The starting design is a nanobody with no reliably predicted way of sitting on its target, an N-acetyltransferase domain-containing protein from Bacillales. Nothing here is measured: every structure and outcome is computed.

The target sequence is: MKDIDSKMIDQSIQHLLSYAMSSNAVIQEYDKYIYLSNRKLYAFLSENMTIGCIGIEIFETSNCIIKHLAVLPTQREMNVATKMIDFITEKHSLTQISAETDGEAVGFYEKYGFEITSLGEKYPGVERFLCIYKTISNS

The nanobody begins as: EVQLVESGGGLVQPGGSLTLSCAASGFTFSIAVMAWYRQAPGKKRELVAYITDKGFAFYMKSVKGRFTISRDNAKNSVYLQMNSLRAEDTAVYYCAAATSGRRKAYWGQGTLVTVSS

Numbering runs sequentially along each chain, without an antibody scheme. Each candidate is made from, and compared with, the best design so far, called the parent.

## Candidate 1: G101K

G101 lies in CDR3, the binder's third binding loop, and has no assignable contacts yet. Is predicted binding tighter or looser after G101K?

Tighter, and this becomes the parent. K101 makes no lasting contact with the target, so contacts do not explain the gain.

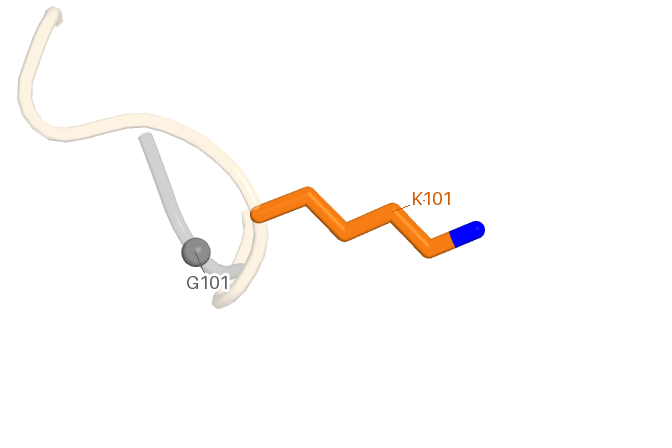
G101K, with the old residue gray and the new orange; target residues, blue in close-ups, are too distant to appear. Dashes in these pictures mark polar contacts in a single prediction; some don't hold up in repeat predictions, and the text doesn't count them.

## Candidate 2: K104D and A105Q

In the binder's CDR3, K104 grazes target R76 and A105 rests on target T74. What do K104D and A105Q do to modelled binding?

They impair it greatly, and the parent stays. No dependable pose remains. Either the reversed charge or the longer side chain beside T74 could be responsible.

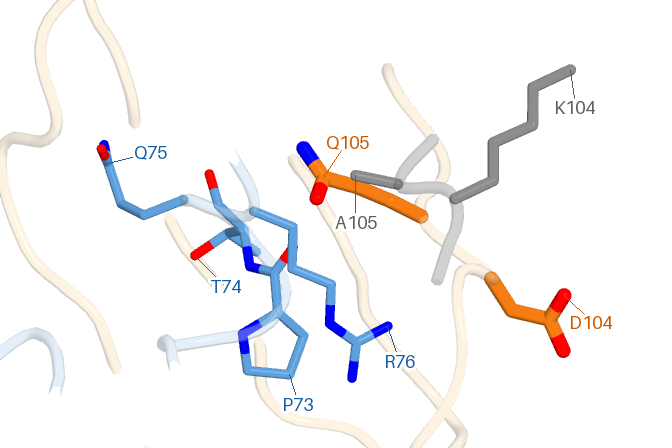
K104D and A105Q beside target P73, T74, Q75 and R76.

## Candidate 3: R103F

CDR3's R103 forms salt bridges with target D102 and E104. It also lies against the like-charged target R76, hydrogen-bonding to it through its backbone. Does R103F leave predicted affinity intact?

Yes, roughly, and the parent is retained. F103 keeps only the backbone bond, while binder Y37 gains contact with target Q75. Relief from repulsion may offset the lost salt bridges.

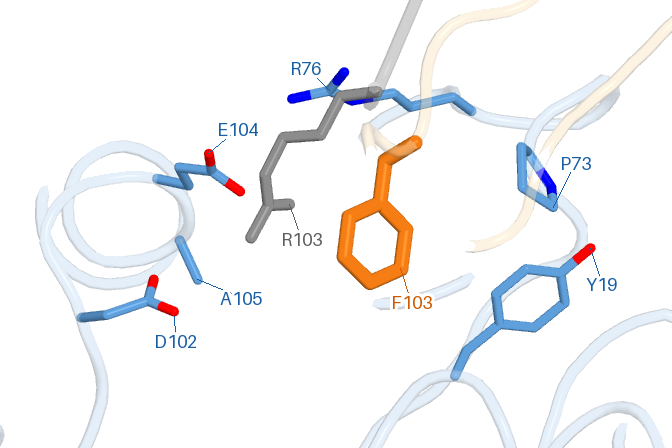
R103F with target R76, D102 and E104.

## Candidate 4: A97T

A97, at the start of CDR3, just brushes target T74. Is expected binding up, down or flat after A97T?

Far down, so alanine stays. The nanobody no longer settles into a clear pose, perhaps because branched threonine needs more room than this spot offers.

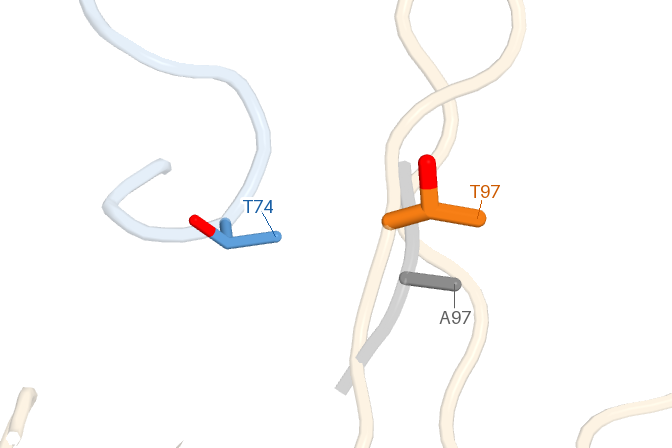
A97T beside target T74.

## Candidate 5: F58E and A105T

F58 in CDR2 leans on target S12, and A105 in CDR3 on target T74. Would you expect F58E with A105T to push computed affinity up or down?

Up, and both carry forward. E58 lies against target M49 and hydrogen-bonds to the backbone of target T50, a job that suits a carboxylate. T105 still meets T74. Binder V33, F56 and A98 gain packing, while R103 loses its bonds to target R76 and D102. This comparison cannot divide the credit between the substitutions.

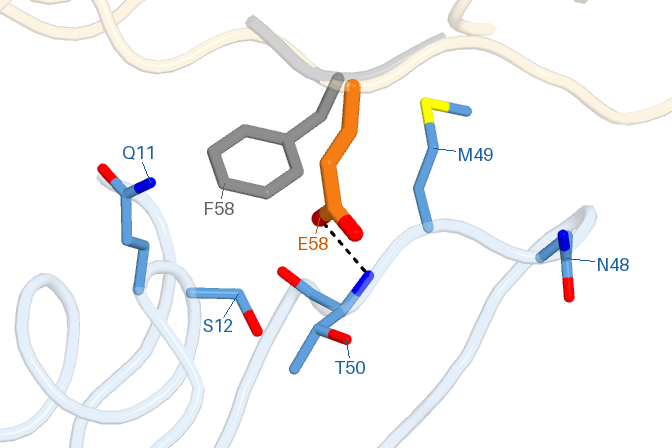
F58E with target S12, M49 and T50.

## Candidate 6: Y50I

The ring of CDR2's Y50 sits against target M49 and L72. Does the model bind more tightly or more loosely with Y50I?

Much more loosely, and the parent stands. No trustworthy pose emerges. Isoleucine is hydrophobic, but probably too short to span both neighbors.

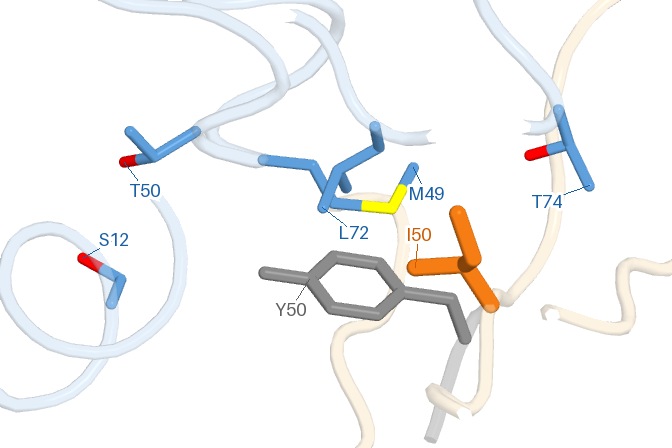
Y50I with target M49, T50 and L72.

## Candidate 7: A98F

A98 in CDR3 nestles against target P73 and T74. How does A98F affect predicted binding?

It impairs it severely, so A98 remains. The pose becomes uncertain, suggesting that a phenyl ring cannot fit where a methyl group does.

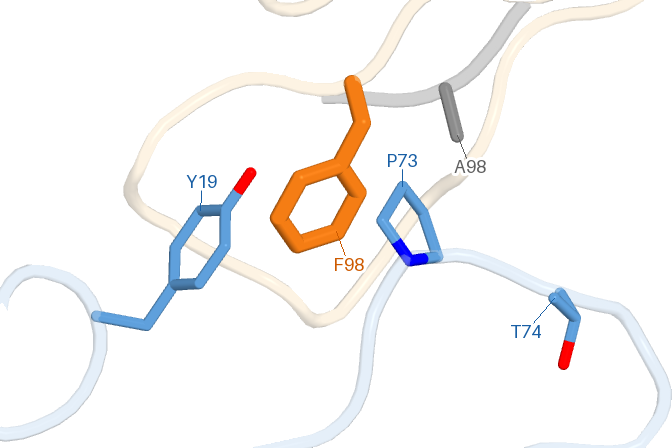
A98F with target Y19, P73 and T74.

## Candidate 8: K54D and S100A

CDR2's K54 has no stable partner on the target, while CDR3's S100 touches target Y19. Do K54D and S100A leave computed affinity unchanged?

No, it rises sharply, making this the new parent. D54 packs against and hydrogen-bonds to target H15, which binder F56 now also reaches. A100 keeps the Y19 contact and adds a backbone hydrogen bond to target R76. Aspartate plausibly suits histidine better than lysine does, though either substitution could contribute.

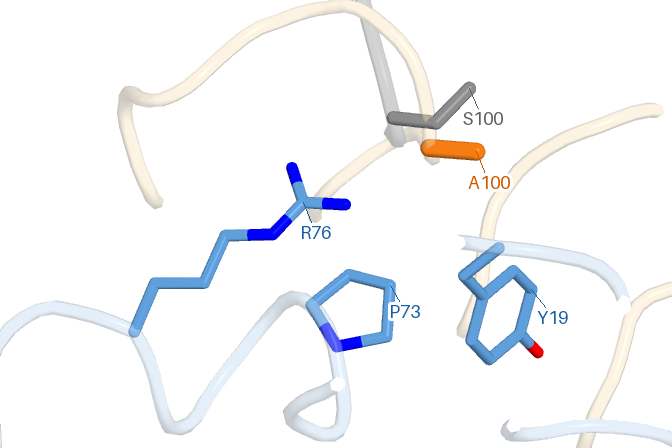
S100A with target Y19, P73 and R76.

## Candidate 9: V33L and R103M

V33 in CDR1 rests on target P73, and binder R103 sits near the positive charge of target R76. Up, down or flat: where does modelled binding go with V33L and R103M?

Essentially flat, and neither is kept. L33 spreads across target L72, P73 and T74, while M103 skims R76. Wider contact and less repulsion bring no evident net benefit.

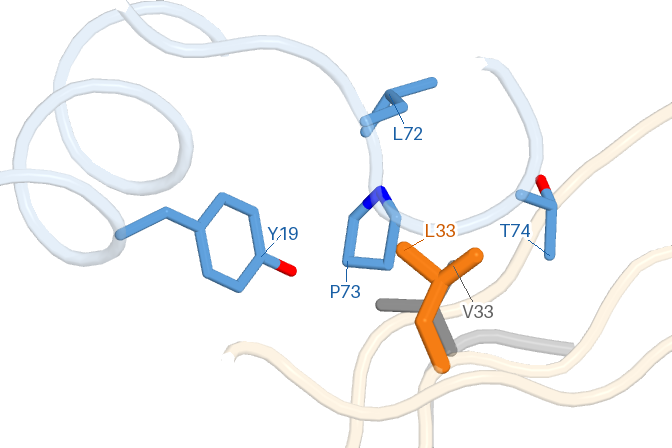
V33L with target L72, P73 and T74.

## Candidate 10: E58I

CDR2's E58 touches target M49 and bonds to the backbone of target T50. Which way do you think E58I moves predicted affinity?

Steeply down, so E58 stays. I58 still meets M49, but its side chain cannot hydrogen-bond. Binder Y50 picks up a bond to the T50 backbone and binder M60 reaches M49, yet these apparently cannot replace the glutamate's bond.

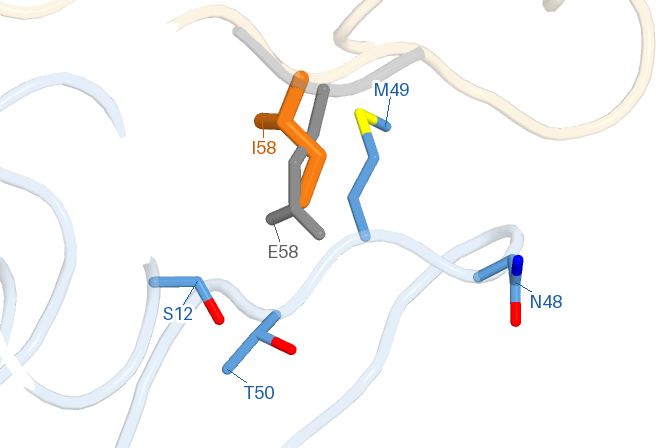
E58I with target N48, M49 and T50.

## Candidate 11: T105Y

T105 in CDR3 presses against target T74. Should we expect tighter or looser binding from T105Y?

Looser, and the parent holds. Y105 only skims target P73 through R76. The large ring probably cannot tuck in as alanine and threonine do.

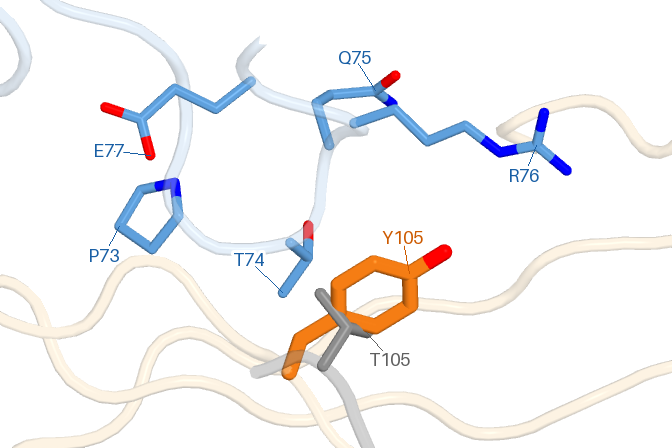
T105Y alongside target P73 through E77.

## Candidate 12: Y50I

In the current parent, CDR2's Y50 still spans target M49 and L72. What does Y50I do to computed binding in this setting?

Again it impairs it greatly, and tyrosine stays. This time there is a pose to inspect: I50 keeps L72 but loses M49, supporting the idea that the ring's reach matters.

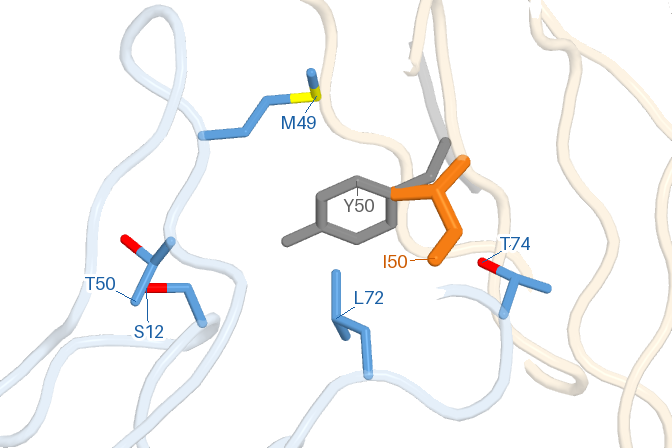
Y50I near target M49, L72 and T74.

## Candidate 13: A98G and R103G

Within CDR3, A98 lies against target P73 and T74, and R103 is near target R76. Does predicted affinity hold steady under A98G and R103G?

Yes, more or less, and the parent is unchanged. Both glycines touch those neighbors only lightly. Binder V33 gains target L72, while binder L47 loses target Q75. Position 98 seems to need smallness more than the methyl group itself.

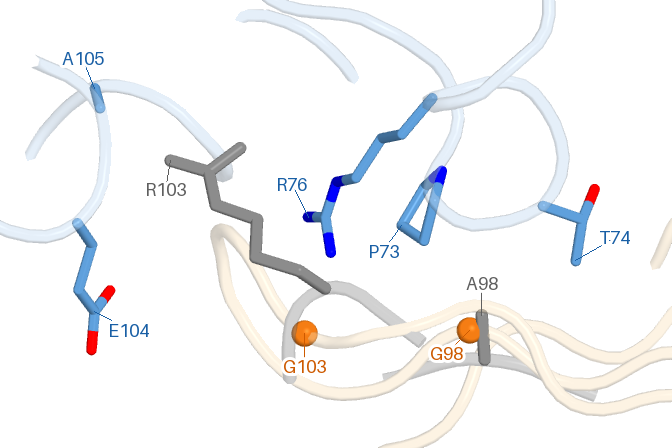
A98G and R103G with target P73, T74 and R76.

## Candidate 14: K101H and R102E

CDR3's K101 brushes target R76 and E104, and the backbone of binder R102 hydrogen-bonds to R76. Do K101H and R102E leave modelled binding up, down or flat?

About flat, so neither carries forward. H101 finds no steady partner, and E102 preserves the bond. A backbone interaction can survive a charge reversal, which may explain the tolerance.

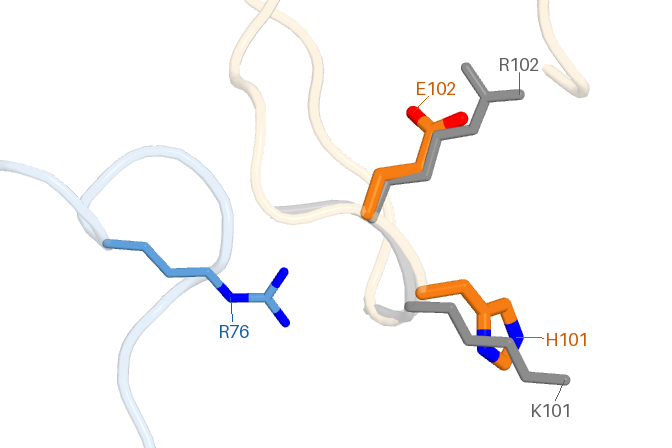
K101H and R102E beside target R76.

## Candidate 15: D54T

D54 in CDR2 lies against target H15 and hydrogen-bonds to it. In your view, does D54T raise or lower expected affinity?

It lowers it greatly, and D54 is retained. T54 makes no persistent contact, and binder F56 loses H15 too. Threonine, like lysine earlier, lacks the carboxylate that appears to hold this loop against the histidine.

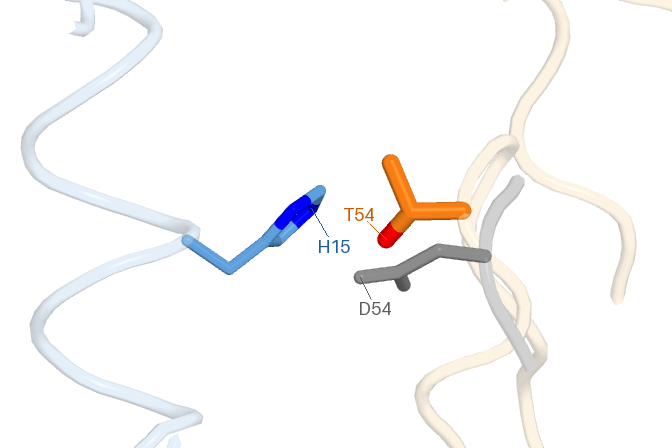
D54T beside target H15.

## Candidate 16: F56Y and E58R

In CDR2, F56 covers target Q11, S12 and H15, while E58 engages target M49 and the T50 backbone. Is predicted binding tighter or looser with F56Y and E58R?

Looser, and the parent stays. Y56 keeps its packing and adds a hydrogen bond to S12; R58 keeps M49 but loses the T50 bond. That loss is the likelier cause, given E58I, though F56Y is never tested alone.

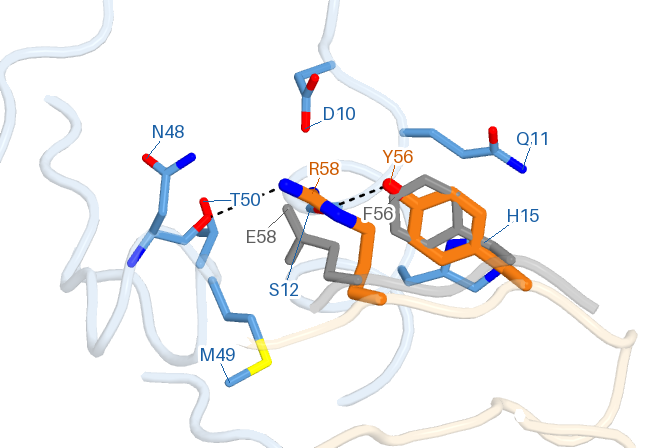
F56Y and E58R with target Q11, S12, H15, M49 and T50.

## What this target wants

Candidate 8 ranks highest overall, far above the start, with a confidently predicted interface. It carries K54D, F58E, S100A, G101K and A105T.

Its sequence is: EVQLVESGGGLVQPGGSLTLSCAASGFTFSIAVMAWYRQAPGKKRELVAYITDDGFAEYMKSVKGRFTISRDNAKNSVYLQMNSLRAEDTAVYYCAAATAKRRKTYWGQGTLVTVSS

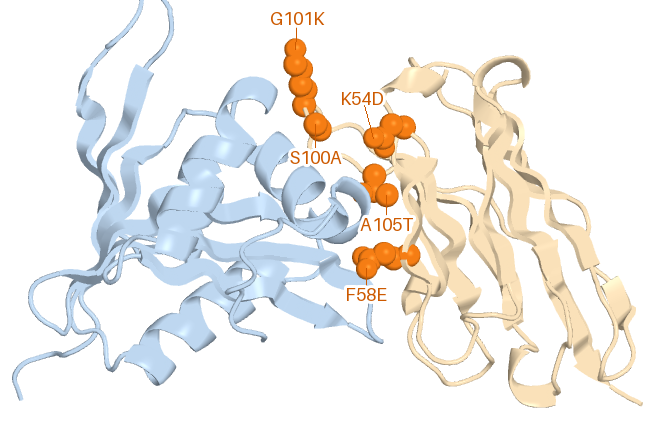
The final complex, with the target pale blue, the binder pale orange and side chains that differ from the start as orange spheres.

In CDR2, the predictions favor two acidic anchors: D54 for target H15, and E58 for the backbone of target T50. They also favor Y50's ring across target M49 and L72, while F56 covers the helix bearing H15.

In CDR3, they favor compact side chains around target P73 and T74: alanine at 97, alanine or glycine at 98, and a small residue such as threonine at 105. Binder 99, 100 and 102 hold target R76 through their backbones, and positions 101 to 103 accept several side chains, although lysine outranks glycine at 101. Framework Y37, L47, M60, K61 and W107 add further modelled contacts, but their preferences are untested.

The predictions argue against adding bulk at 97 or 98, placing a large ring at 105, shortening Y50 to isoleucine, or giving up either acidic anchor.